A histidine on a loop near the start of the chain marks this site on a transcriptional regulator from Acidithiobacillus. Around it lie helices rich in charged residues. The binder is an antibody Fv, with heavy and light chains each numbered sequentially.

Target: MNILKEARHPLSRRVFARKMGVSAEAVRKWELLLDKGASIPAGRVLPLVRATEYRISPHELRPDLYPDPNWVPFGAETRVKGEML

Starting design: VH: DVQLQESGPSLVKPSQTLSLTCSVTGDSVTSNAWSWIRKFPGNRLEYMGFVLSNGSTSYNPSLKSRISITRDTSKNQYYLDLNSVTTEDTATYYCANANGDYWGQGTLVTVSA VL: DIVLTQSPATLSVTPGNSVSLSCRASQSVDDELHWYQQKSHESPRLLIKYASTLLSGIPSRFSGSGSGTDFTLSINSVETEDFGMYFCQQDDASPFTFGGGTKLEIK

All structures here are predictions, and the effect of each mutation is inferred from the modelled interface, not measured.

At the start, heavy F50, heavy S58 and light S94 surround that histidine, target H9. Heavy L52 and S53 meet target E6, and heavy N99 reaches target M1. Acidic light residues face target K5, R8, R13 and R14, while light Y50 hydrogen-bonds to target D35. Each candidate is compared with its parent, the best design so far.

## Candidate 1: CDR-H2

With heavy L52F, the modelled interface improves. Leucine packs only against target E6, whereas the broader ring also reaches H9, which plausibly helps. Elsewhere, light D92 gains a salt bridge to target R8, and light D30 switches from target R14 to R13. This becomes the parent.

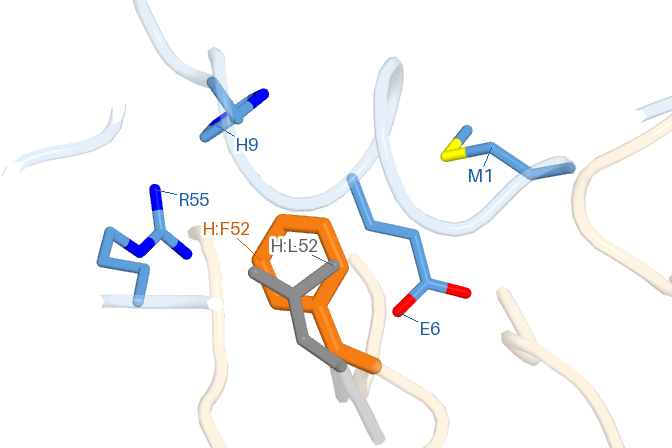
Heavy L52F near target E6 and H9, with the old side chain gray, the new one orange and target residues blue. In every panel, a dashed line is a polar contact in that particular model; some don't hold up in repeat predictions, and the text doesn't count them.

## Candidate 2: CDR-H3

Heavy N99I makes the modelled interface deteriorate. Asparagine hydrogen-bonds to the backbone of target M1, which isoleucine's branched, nonpolar side chain cannot do. No reliable pose emerges, so the cause is uncertain, though poorly fitting bulk is a possibility.

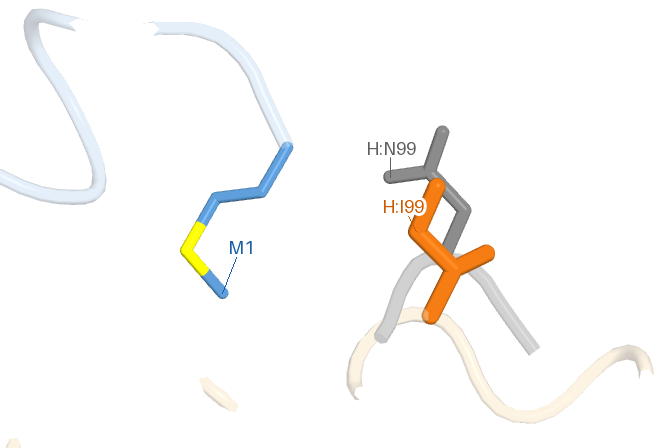
Heavy N99I beside target M1.

## Candidate 3: Neighbours in CDR-H2

Under heavy F52H/S53Q, the modelled interface deteriorates sharply. The parent's phenylalanine lies against target E6 and H9, and its serine hydrogen-bonds to E6 through both backbone and side chain. Glutamine may be too long for that arrangement, but without a dependable pose neither mutation can be singled out.

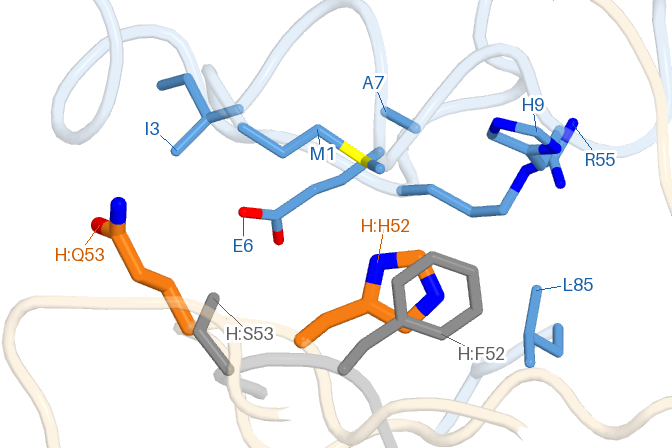
Heavy F52H/S53Q, with target residues including E6 and H9.

## Candidate 4: Two rings and an acid

Heavy F50Y comes with light D30M/Y50F, and the modelled interface deteriorates greatly. Light D30 gives up the charge that pairs with target R13, and light Y50 the hydroxyl that meets target D35. The heavy ring against target H9 gains a hydroxyl. Any of these could contribute, and the placement becomes uncertain.

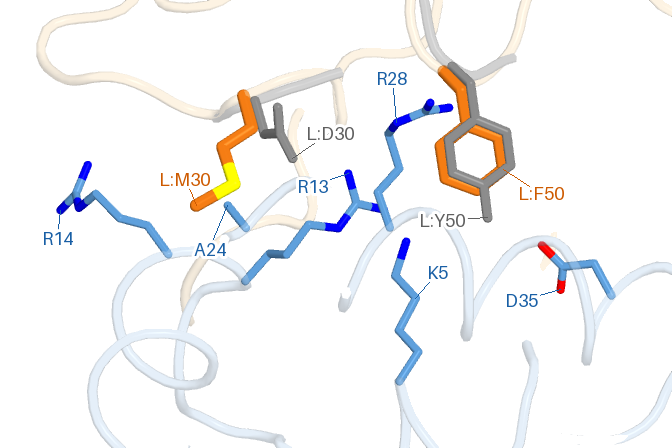
Light D30M/Y50F laid onto the parent's pose, near target R13 and D35.

## Candidate 5: Heavy 52 and 53

The pair heavy F52K/S53T improves the modelled interface. Lysine still packs against target E6 and H9, and adds a hydrogen bond to the E6 backbone. Threonine retains both of serine's hydrogen bonds to E6. Position 52 apparently needs no ring, as a long chain with a polar tip covers the same residues. Both mutations are carried forward, and they share the credit.

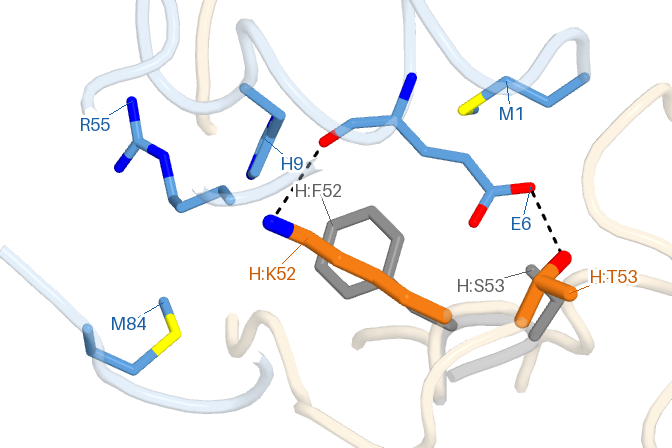
Heavy F52K/S53T near target M1, E6 and H9.

## Candidate 6: Across both chains

Combining heavy F50N/N99M with light E32W, the modelled interface deteriorates severely. In the parent, heavy F50 covers target M1 and H9, heavy N99 hydrogen-bonds to M1, and light E32 forms salt bridges with target K5, R8 and R13. Tryptophan cannot balance those positive charges, but with three anchors altered and no trustworthy pose, the blame cannot be divided.

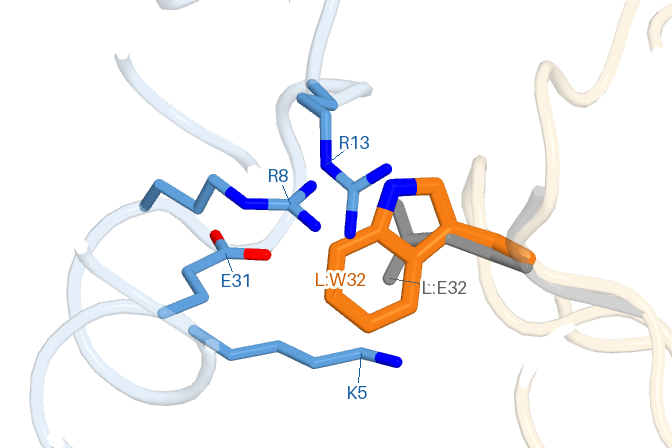
Light E32W laid onto the parent's pose among target K5, R8, R13 and E31.

## Candidate 7: CDR-L1 and CDR-L3

For light D31R/S94L, the modelled interface deteriorates. Aspartate pairs with target R13 and R28; arginine finds target E25 but brings its positive charge close to R28. Leucine replaces serine's hydrogen bond to target H9 with packing. Heavy F50 also loses touch with H9, and light E32 with target R8. The new contacts seem not to repay these losses.

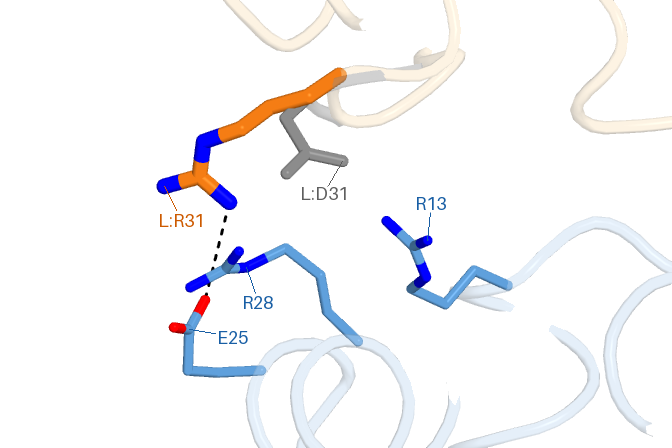
Light D31R with target R13, E25 and R28.

## Candidate 8: Light 30

Light D30W alone makes the modelled interface deteriorate steeply. Aspartate lies against target R13 and forms a salt bridge with it, while the tryptophan variant has no convincing pose. Lost charge, added bulk or both may be responsible. Since methionine here also belongs to a much poorer candidate, the position seems to favor an acid.

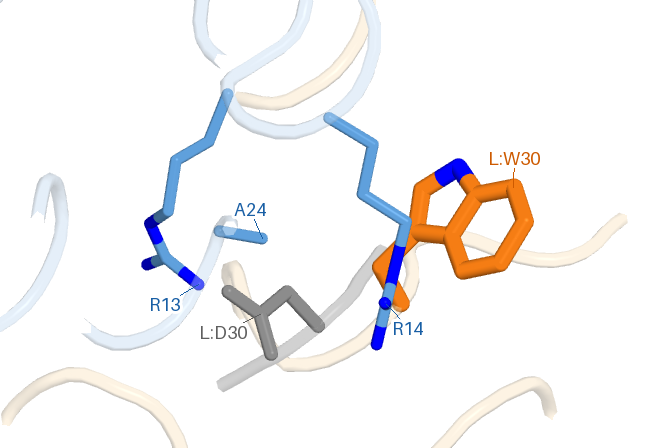
Light D30W near target R13, R14 and A24.

## Candidate 9: Light 94

The modelled interface improves with light S94G. Serine's hydrogen bond to target H9 gives way to one between the glycine backbone and that of target P10. Light D91 also gains a backbone hydrogen bond to target K5. Removing the side chain probably lets the two loops fit together more closely. Glycine stays in the parent.

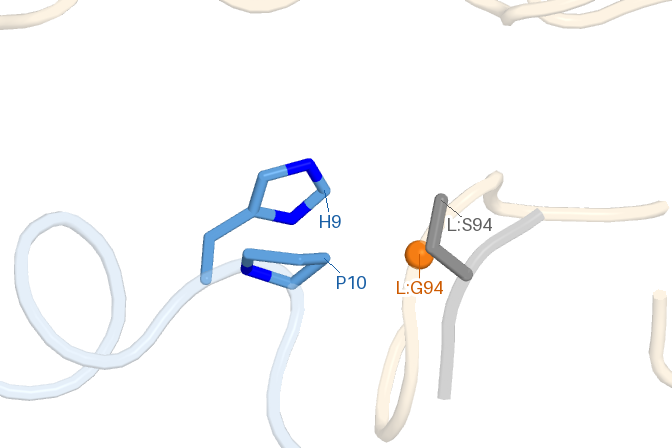
Light S94G beside target H9 and P10.

## Candidate 10: Three loops

When heavy S56L joins light Y50K/D91S, the modelled interface improves. Leucine packs against target R55, where serine had no lasting contact. Lysine turns the hydrogen bond with target D35 into a salt bridge. Light S91 holds target K5 by hydrogen bonds in place of a salt bridge, and light E32 loses its pairing with target R8. All three mutations are kept, though their separate contributions are unknown.

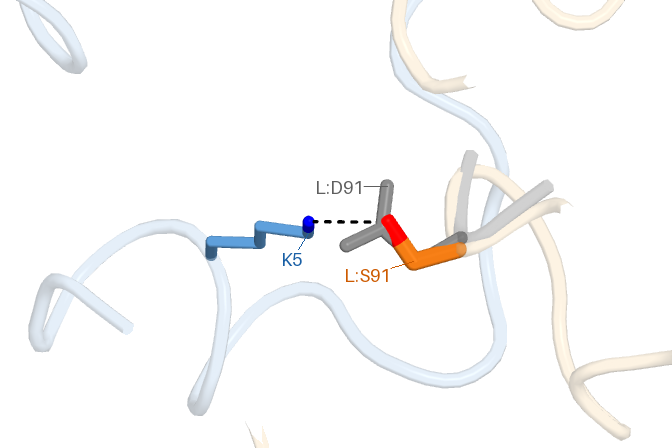
Light D91S beside target K5.

## Candidate 11: CDR-H2 and CDR-L2

With heavy K52F/N54E and light K50Y, the modelled interface deteriorates markedly. The binder adopts a different pose. Heavy 52 leaves target E6 for the region around P10 and L11, and light 50 leaves target D35 for M1, K5 and H9. Heavy 54 loses its hydrogen bond to the target R55 backbone and sits near the like charge of target E53. Both aromatic residues served in earlier parents, which casts suspicion on the glutamate without isolating it.

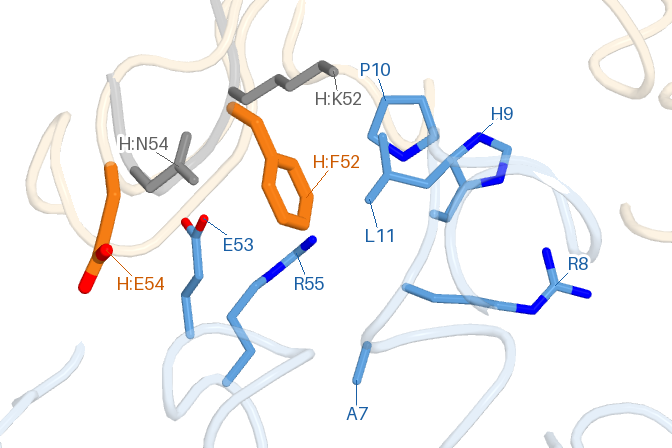
Heavy K52F/N54E, with the parent laid onto the new pose, near target P10, L11, E53 and R55.

## Candidate 12: An amide and two hydrophobic residues

Heavy S58I plus light E32Q/A93L makes the modelled interface deteriorate drastically. Isoleucine cannot keep serine's hydrogen bond to target H9, and leucine enlarges the small residue against target S12. Glutamine preserves glutamate's shape but not its salt bridges to target K5 and R13. Lost charge is a reasonable suspect, although there is no reliable pose to examine.

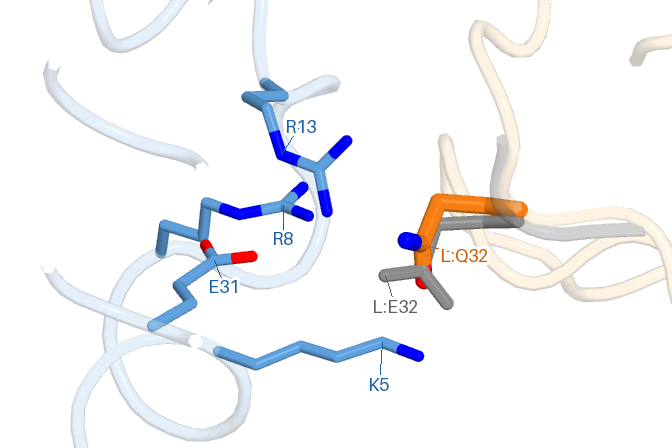
Light E32Q laid onto the parent's pose near target K5, R8, R13 and E31.

## Candidate 13: Light 50

Light K50Q leaves the modelled interface essentially unchanged. Lysine's salt bridge with target D35 shrinks to a glancing contact, so that ion pair appears to contribute little. This suggests that candidate 10 owes more to its other mutations. The parent keeps lysine.

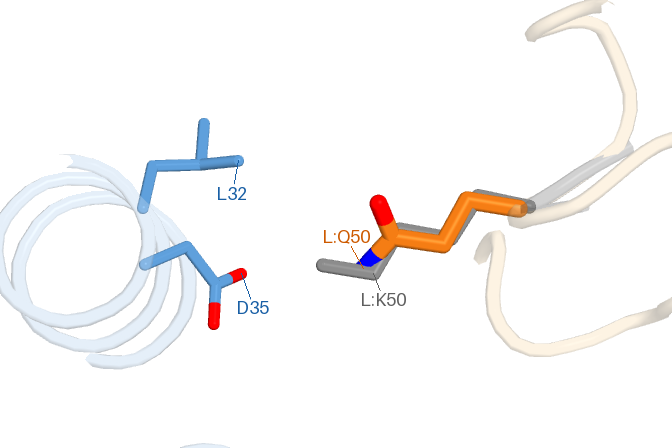
Light K50Q near target L32 and D35.

## Candidate 14: CDR-H2 and CDR-L1

After heavy T57A/S58L and light D31R, the modelled interface holds about level. Heavy 57 makes no consistent contact either way, and leucine trades a hydrogen bond to target H9 for packing. Arginine gives up the salt bridge to target R13 and approaches R28. The contacts do not explain why this costs so little, but the result makes light S94L the likelier problem in candidate 7. The parent stands.

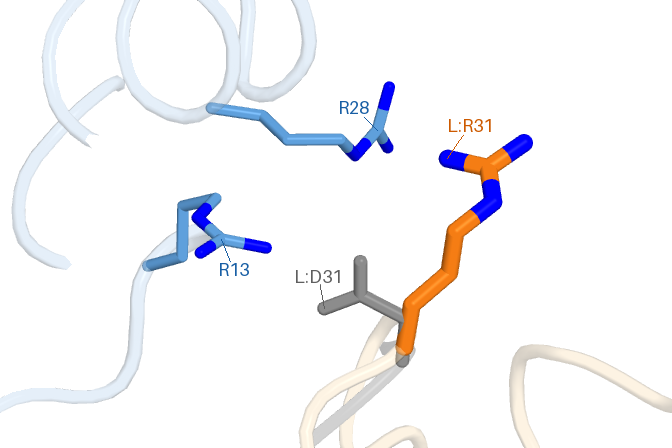
Light D31R near target R13 and R28.

## Candidate 15: Light 32 and 94

The modelled interface deteriorates substantially with light E32L/G94D. Leucine removes the charge facing target K5 and R13, and aspartate adds a side chain where glycine meets the backbone of target P10. No pose is dependable. Every replacement of light E32 accompanies a large decline, though always alongside other mutations.

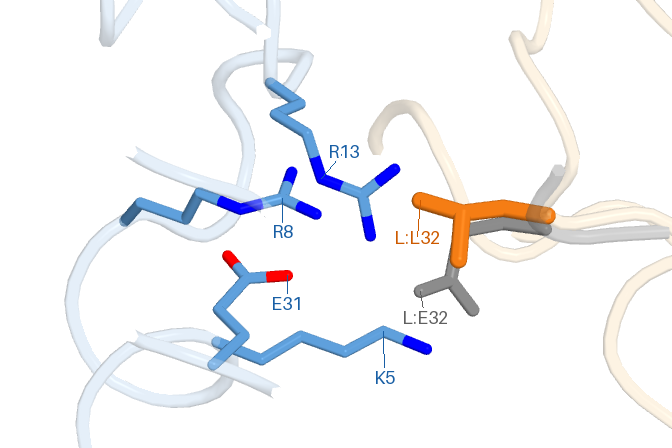
Light E32L laid onto the parent's pose beside target K5, R8, R13 and E31.

## Candidate 16: Heavy 54

Heavy N54H makes little difference to the modelled interface. Asparagine's hydrogen bond to the backbone of target R55 is exchanged for histidine packing against target E60. The trade appears even, and asparagine remains.

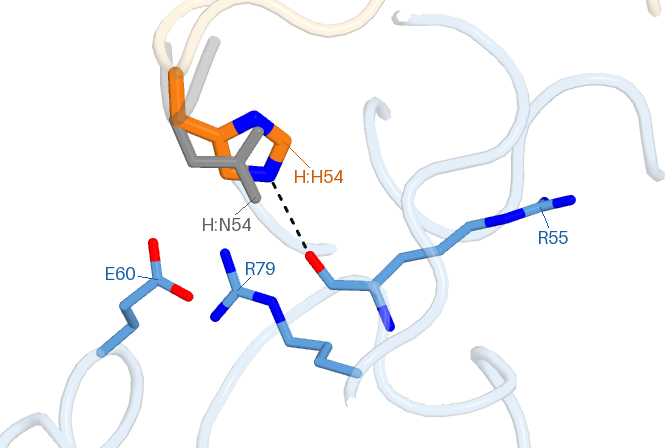
Heavy N54H near target R55 and E60.

## Candidate 17: Heavy 56 and 99

With heavy L56F/N99G, the modelled interface stays much the same. Phenylalanine only grazes target R55, and glycine loses asparagine's contacts with target M1, while heavy A33 regains packing on target E6. The M1 hydrogen bond thus seems dispensable, making bulk the likelier explanation for candidate 2. Neither mutation is retained.

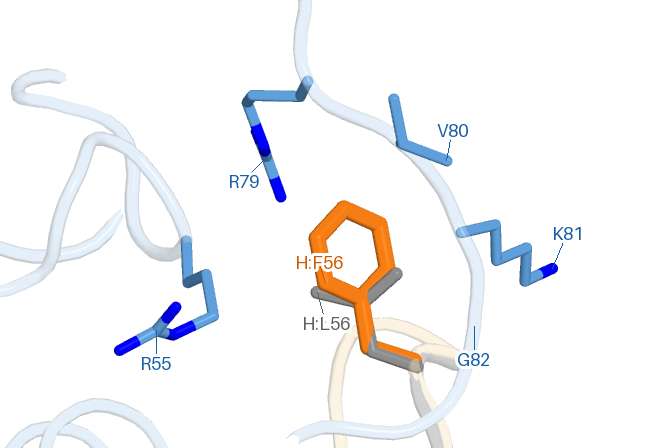
Heavy L56F near target R55, R79 and V80.

## What the predictions favor

The best design is candidate 10, carrying heavy L52K/S53T/S56L and light Y50K/D91S/S94G. Its interface is predicted with confidence and is much improved over the start.

Final design: VH: DVQLQESGPSLVKPSQTLSLTCSVTGDSVTSNAWSWIRKFPGNRLEYMGFVKTNGLTSYNPSLKSRISITRDTSKNQYYLDLNSVTTEDTATYYCANANGDYWGQGTLVTVSA VL: DIVLTQSPATLSVTPGNSVSLSCRASQSVDDELHWYQQKSHESPRLLIKKASTLLSGIPSRFSGSGSGTDFTLSINSVETEDFGMYFCQQSDAGPFTFGGGTKLEIK

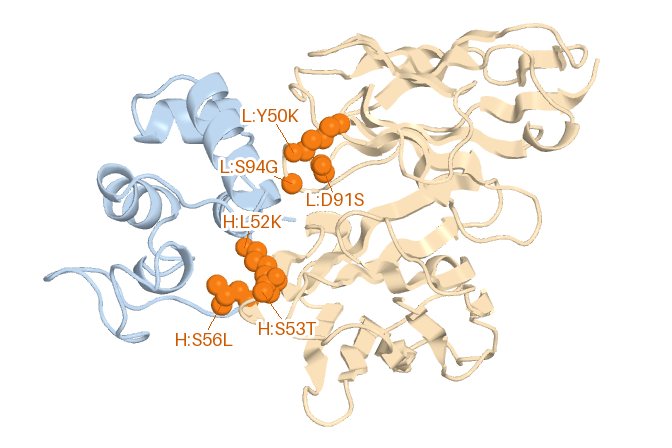
The final complex, with the target pale blue, the binder pale orange and side chains that differ from the start as orange spheres.

The predictions favor acidic residues facing the target's basic patch: light D30 against R13, light E32 against K5 and R13, and light D92 against R8. Of these, only light D30 is tested alone, and light D92 is never varied.

Around target E6 and H9, they favor a long side chain such as lysine at heavy 52, a small hydroxyl-bearing residue at heavy 53, and the retained phenylalanine at heavy 50. Glycine at light 94 suits the backbone contact with target P10. Leucine at heavy 56 and serine at light 91 are favored as part of a group.

There is more latitude at light 31 and 50 and at heavy 54 and 58, where some substitutions change little. The predictions argue against hydrophobic replacements at light 30, removing the charge at light 32, and adding bulk at light 94 or heavy 99. More tentatively, they also disfavor an acid at heavy 54.